# Designing a nanobody against an LprI family protein

The target is a protein of the LprI lysozyme inhibitor family from Pseudomonadota, or possibly one domain of it.

Target sequence: MGAILPVQPSHAAGFDCKYAKTQVEHLICAQPELSRLDDQVKVLYDKIQGETAGRDGETGEWRDPMAKEQTHWRETVRDRCQDAACLKSAYVARIAAMKKNWADALDPEDR

Starting nanobody (VHH), 120 residues: QVQLQESGGGLVQPGGSLRLSCAASGSTSNVKIFGWYRQAPGKQREQVATIGRRGTTNYADSVKGRFTISRDNAKNTVYLQMNSLKPEDTAVYYCNAAELFYFGEPIESWGQGTQVTVSS

The site on the target combines helical residues (Lys42, Tyr45, Asp46, Gln49, Gly50, Glu51, Gln70), strand residues (Gly54, Arg55, Trp62) and loops that include Gly14 and Asp104 to Asp107. All structures and outcomes here are computed predictions, not laboratory measurements. Each trial changes the binder and is compared with the working design, the best one up to that point.

## 1. Lysine in place of Asn58

This CDR2 change is predicted to help binding and is kept. Neither side chain touches the target consistently, so direct contacts do not explain the gain. Elsewhere, binder Leu100 picks up target Ala53, while binder Tyr37 leaves target Arg55.

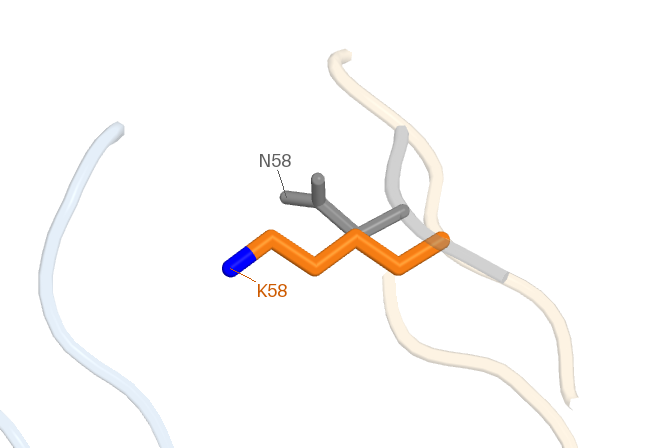
Lysine in place of Asn58, with no target residue near enough to draw; close-ups show old side chains in gray, new ones in orange and target residues in blue. Only one of the repeated predictions is pictured each time, with dashes for its possible hydrogen bonds; the discussion ignores those that don't recur across predictions.

## 2. Asparagine in place of Phe101

On this prediction, the change would make binding weaker, and it is dropped. Binder Phe101, in CDR3, only grazes target Tyr45 and Gln49, yet the variant cannot be placed reliably. The ring may help shape the loop.

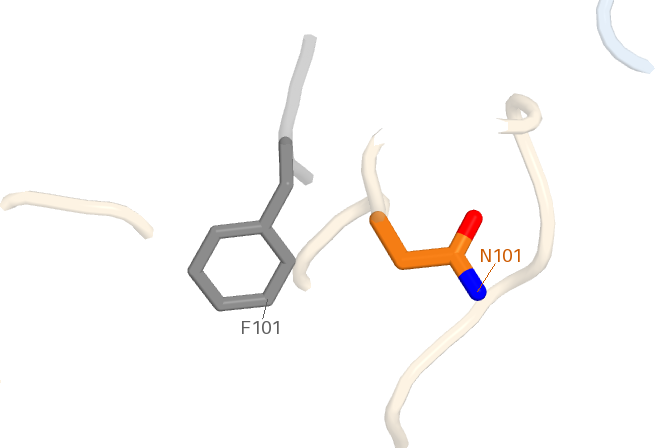
Asparagine in place of Phe101, overlaid on the earlier pose, with no target residue in range.

## 3. Tryptophan in place of Tyr102

Adding this CDR3 change should weaken predicted binding, so tyrosine stays. It rests against target Ala13, Gly14 and Tyr45 and hydrogen-bonds to Gln70. The variant has no dependable pose, perhaps because the larger ring, which lacks a hydroxyl, fits this niche poorly.

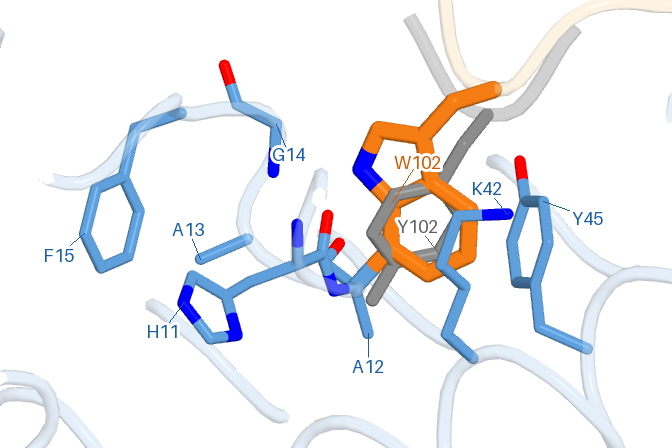
Tryptophan in place of Tyr102, with target His11 to Phe15, Lys42 and Tyr45.

## 4. Threonine in place of Gly52, glycine in place of Phe103

These changes are predicted to help binding greatly, and both are kept. In CDR2, Gly52 hardly reaches the target, whereas threonine packs against target Glu51 and hydrogen-bonds to it. In CDR3, glycine gives up the phenylalanine's contact with target Gly14. A hydroxyl suits the target carboxylate and may outweigh this and several losses elsewhere, but neither change is tested alone.

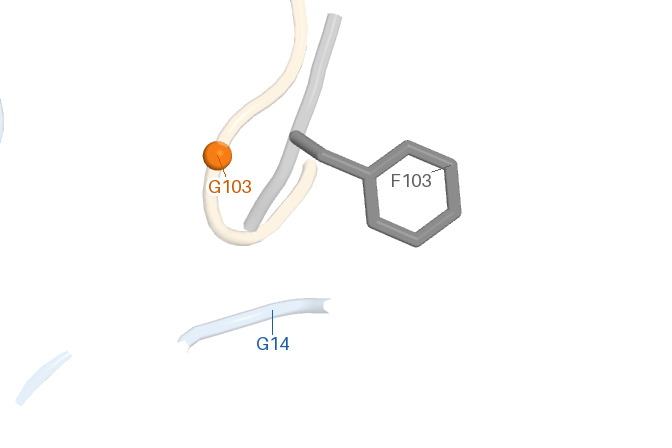
Glycine in place of Phe103, with target Gly14.

## 5. Serine in place of Arg54

On this prediction, the CDR2 change would make binding weaker, and it is rejected. Arginine lies against target Glu51, hydrogen-bonds to the backbone of Asp104 and Ala105, and forms a salt bridge with Asp107. Serine only hydrogen-bonds to Glu51 and is probably too short to engage the target loop.

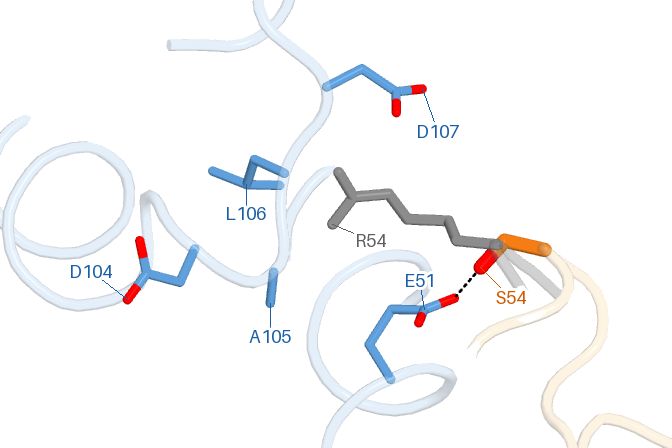
Serine in place of Arg54, with target Glu51 and Asp104 to Asp107.

## 6. Serine in place of Thr56, valine in place of Tyr102

Adding this pair should make predicted binding much weaker, and it is discarded. In CDR2, serine loses threonine's hydrogen bond to target Glu51. Valine only brushes target Tyr45, where tyrosine also reaches Ala13, Gly14, Lys42 and Gln70. Both binder loops lose contact, so either may contribute.

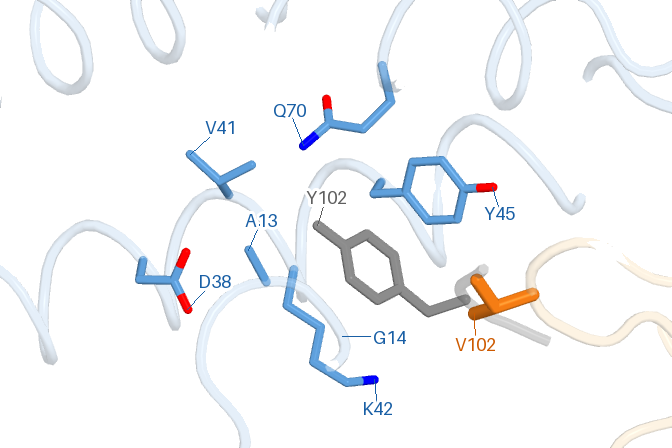
Valine in place of Tyr102, with target residues including Gly14, Lys42, Tyr45 and Gln70.

## 7. Methionine in place of Leu100, phenylalanine in place of Tyr102

These CDR3 changes are predicted to hurt binding and are dropped. Methionine covers target Gln49 and Trp62, as leucine does. Phenylalanine retains most of tyrosine's packing but loses target Gln70. The missing hydroxyl is a plausible cause, although the changes come together and binder Thr56 also loses its bond to target Glu51.

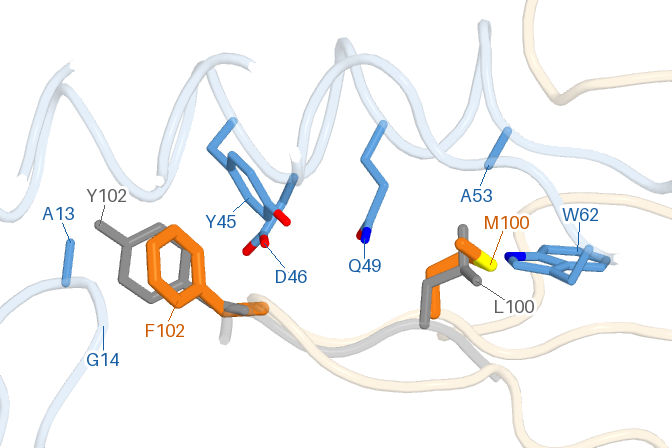
Phenylalanine in place of Tyr102 and methionine in place of Leu100, with target residues including Tyr45, Gln49 and Trp62.

## 8. Leucine in place of Phe101, arginine in place of Glu108

On this prediction, these CDR3 changes would make binding much weaker, and neither is kept. No reliable pose emerges. Binder Glu108 forms a salt bridge with target Arg55, which an arginine would likely repel. Losing the Phe101 ring may also matter, as in trial 2.

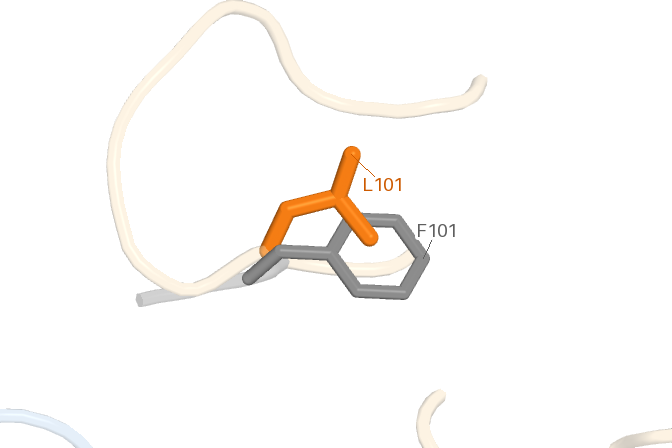
Leucine in place of Phe101, overlaid on the earlier pose, with no target residue in range.

## 9. Asparagine in place of Thr52, tyrosine in place of Arg54

Adding these CDR2 changes should weaken predicted binding sharply, and they are rejected. Both original residues engage target Glu51, and arginine also pairs with target Asp107. Tyrosine's rigid ring may fit poorly, but the variant's placement is too uncertain to tell.

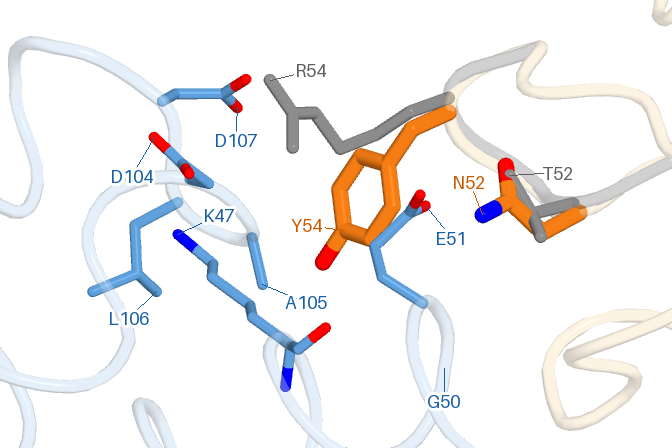
Tyrosine in place of Arg54 and asparagine in place of Thr52, overlaid on the earlier pose, with target residues including Glu51 and Asp107.

## 10. Aspartate in place of Glu108

This change is predicted to hurt binding, so glutamate stays. The salt bridge to target Arg55 survives, but other contacts rearrange, and binder Thr56 loses its bond to target Glu51. The shorter acid may hold the bridge at some cost to the fit elsewhere.

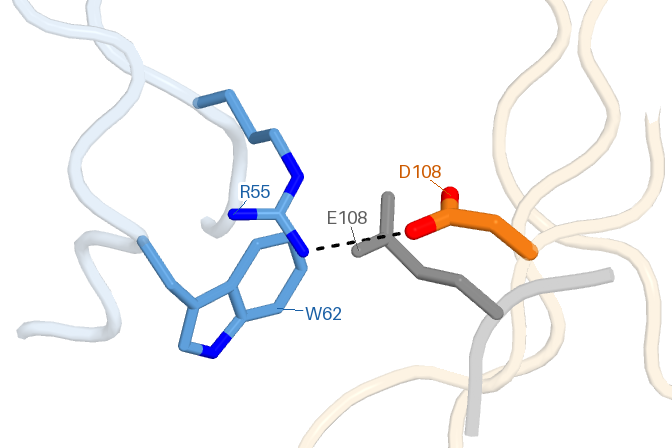
Aspartate in place of Glu108, with target Arg55 and Trp62.

## 11. Tyrosine in place of Arg54, isoleucine in place of both Leu100 and Tyr102

On this prediction, the combination would make binding far weaker, and it is discarded. It replaces binder residues that hold target Glu51, Trp62 and Tyr45, among others, and yields no trustworthy pose. The individual effects cannot be separated.

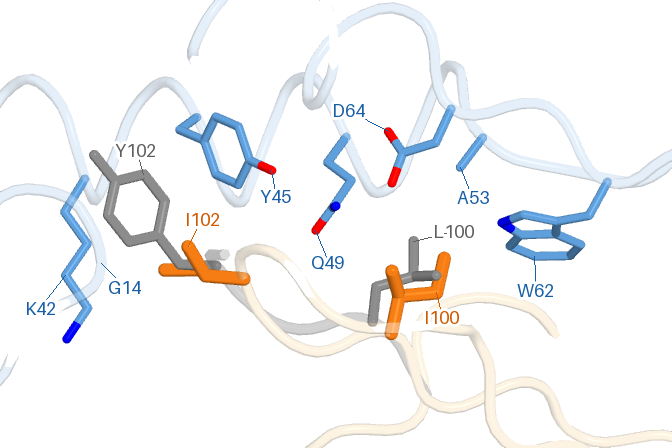
Isoleucine in place of Tyr102 and Leu100, with target residues including Tyr45, Gln49 and Trp62.

## 12. Histidine in place of Leu100, leucine in place of Tyr102

Adding this pair is expected to make binding weaker, and it is dropped. Neither new residue keeps a lasting contact, and the binder shifts, with its Lys32 and Phe101 now engaging target Gln49. The original pair, resting on target Trp62 and Tyr45, appears to anchor CDR3.

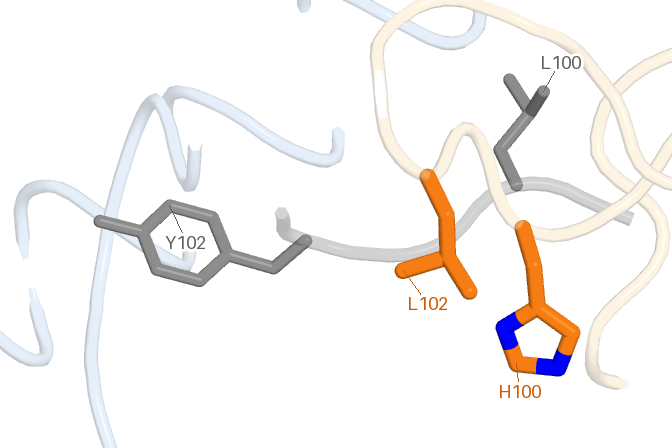
Leucine in place of Tyr102 and histidine in place of Leu100, with the old binder overlaid on the new pose and no target residue in range.

## 13. Valine in place of both Ala98 and Tyr102

These CDR3 changes are predicted to hurt binding and are rejected. Binder position 98 touches target Trp62 either way. Binder Val102 meets target Lys42 and Tyr45 but loses Ala13, Gly14 and Gln70, making its short, nonpolar side chain the likelier cause.

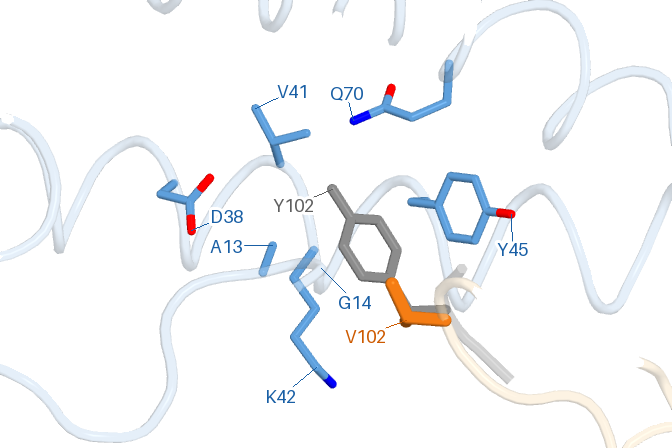
Valine in place of Tyr102, with target residues including Ala13, Lys42, Tyr45 and Gln70.

## 14. Leucine in place of Arg54, phenylalanine in place of Thr56, isoleucine in place of Ala98

On this prediction, the changes would make binding stronger, and all are kept. Leucine retains the backbone hydrogen bond to target Glu51 and trades arginine's polar loop contacts for packing on target Ala105 and Leu106. It also removes a positive charge near target Arg111, while binder Arg53 takes over the bridge to target Asp107.

Phenylalanine exchanges a hydrogen bond for packing on target Glu51 and Asp104, and isoleucine maintains contact with target Trp62. Broader nonpolar contact may explain the gain, though no single change can be credited.

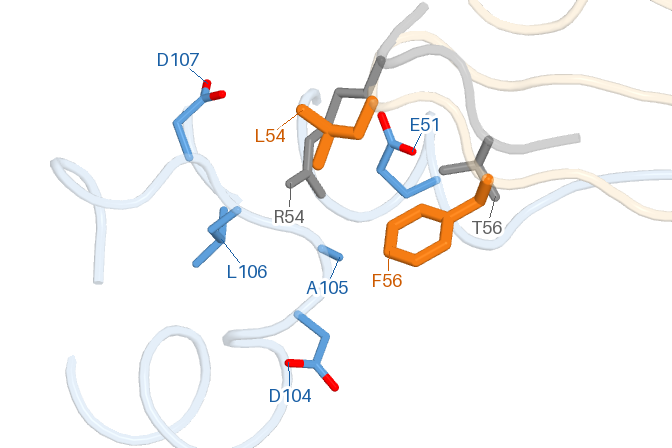
Leucine in place of Arg54 and phenylalanine in place of Thr56, with target Glu51 and Asp104 to Asp107.

## 15. Lysine in place of Phe56, glutamine in place of Tyr102, leucine in place of Pro106

Adding these changes should make predicted binding much weaker, and none is kept. Lysine only skims target Glu51 and Asp104 despite its complementary charge, and glutamine loses target Tyr45. Leucine, in CDR3, meets target Trp62 as proline does. The loss of aromatic packing is a plausible explanation.

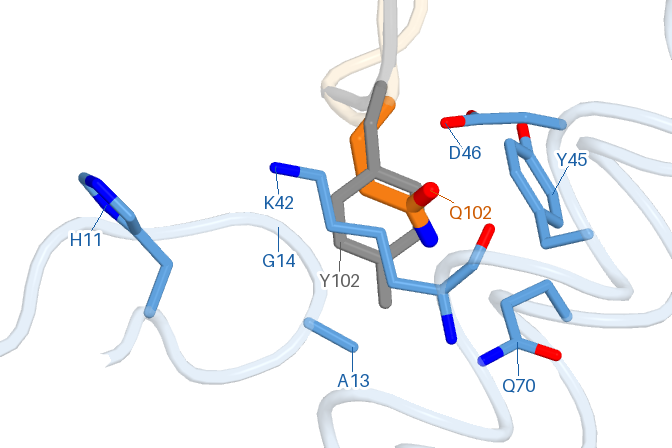
Glutamine in place of Tyr102, with target residues including Gly14, Lys42 and Tyr45.

## 16. Asparagine in place of Lys32, leucine in place of Ile33

These CDR1 changes are predicted to hurt binding greatly and are dropped. Local contacts explain little: binder position 32 still meets target Gly50, and position 33 remains marginal. Elsewhere, binder Arg53 and Leu54 lose target Asp107 and Ala105, respectively. Lysine's charge may also matter, since it pairs with target Asp46 in some models.

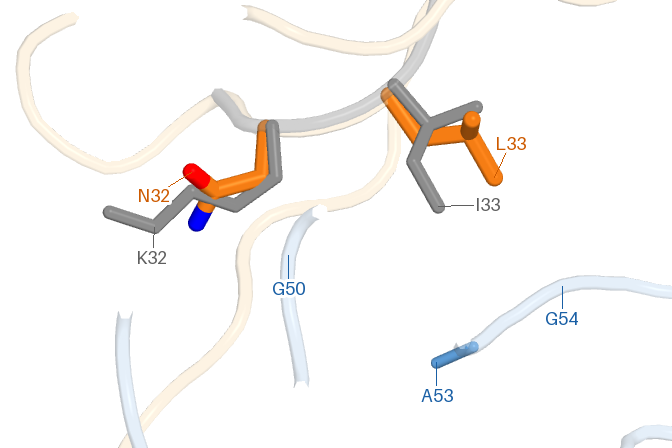
Asparagine in place of Lys32 and leucine in place of Ile33, with target Gly50, Ala53 and Gly54.

## 17. Arginine in place of Glu99, glutamate in place of Gly104

On this prediction, these CDR3 changes would make binding stronger, and both are kept. Neither position holds a persistent contact with the target before or after, so the contacts leave the gain unexplained.

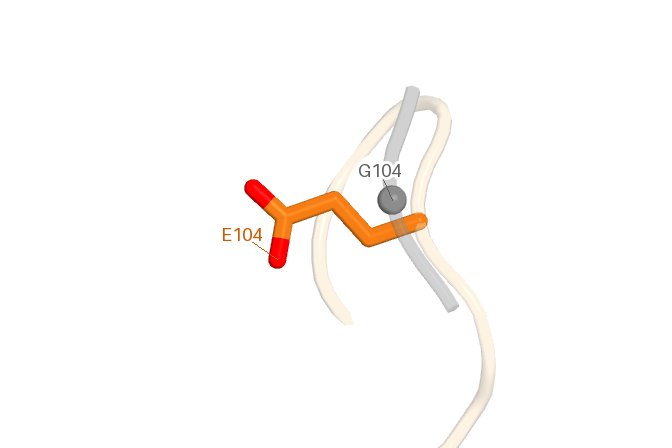
Glutamate in place of Gly104, with no target residue in range.

## 18. Arginine in place of Lys32, tyrosine in place of Leu100, aspartate in place of Tyr102

Adding these changes should make predicted binding far weaker, and they are rejected. Arginine preserves the salt bridge to target Asp46, but the binder sits differently. Tyrosine replaces packing on target Gln49 and Trp62 with hydrogen bonds to Trp62 and Asp64. Aspartate leaves the niche beside target Tyr45 for Ser10 and Arg74. The new polar contacts apparently do not repay the lost packing.

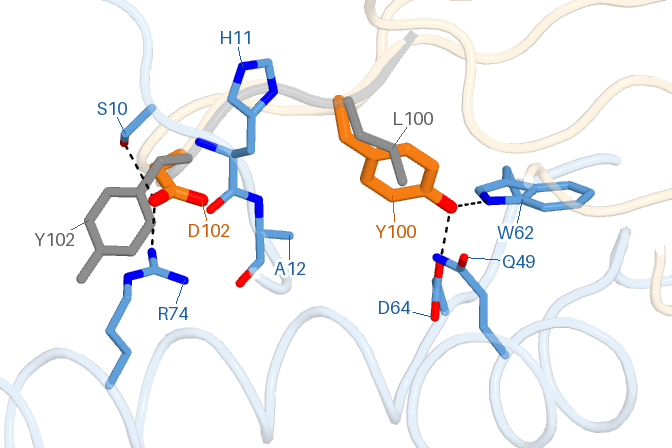
Aspartate in place of Tyr102 and tyrosine in place of Leu100, with the old binder overlaid on the new pose and target residues including Ser10, Trp62, Asp64 and Arg74.

## The final design and what the target favors

The best design comes from trial 17. It carries Thr52, Leu54, Phe56, Lys58, Ile98, Arg99, Gly103 and Glu104, has a confidently modelled interface, and is predicted to bind far better than the start.

Final sequence: QVQLQESGGGLVQPGGSLRLSCAASGSTSNVKIFGWYRQAPGKQREQVATITRLGFTKYADSVKGRFTISRDNAKNTVYLQMNSLKPEDTAVYYCNAIRLFYGEEPIESWGQGTQVTVSS

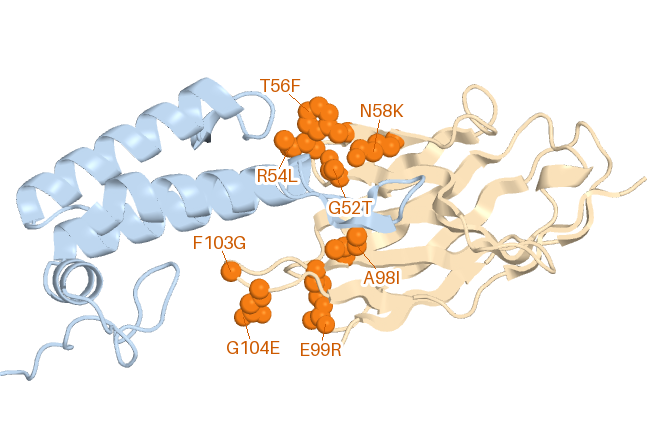
The final complex, with the target pale blue, the binder pale orange and side chains that differ from the start as orange spheres.

In CDR3, the predictions favor tyrosine at 102, offering a ring to target Gly14, Lys42 and Tyr45 and a hydroxyl to Gln70. Every variant that replaces it fares worse, although only tryptophan is tested alone. They also favor nonpolar binder residues at 98, 100 and 106 around target Trp62, and glutamate at 108 opposite target Arg55.

In CDR2, they favor a small hydrogen-bond donor at 52 and hydrophobic residues at 54 and 56 (here leucine and phenylalanine, introduced together) around target Glu51. Binder Arg53 and Lys32 supply positive charges for target Asp107 and Asp46, and framework Gln47 hydrogen-bonds to the backbone of target Arg55.

The predictions argue against serine at binder position 54 and a shorter acid at 108. On evidence from combined changes, they also disfavor tyrosine at 54, a positive charge at 108, and replacing Lys32 and Ile33 together. Binder Phe101 appears worth keeping, even though it makes little direct contact.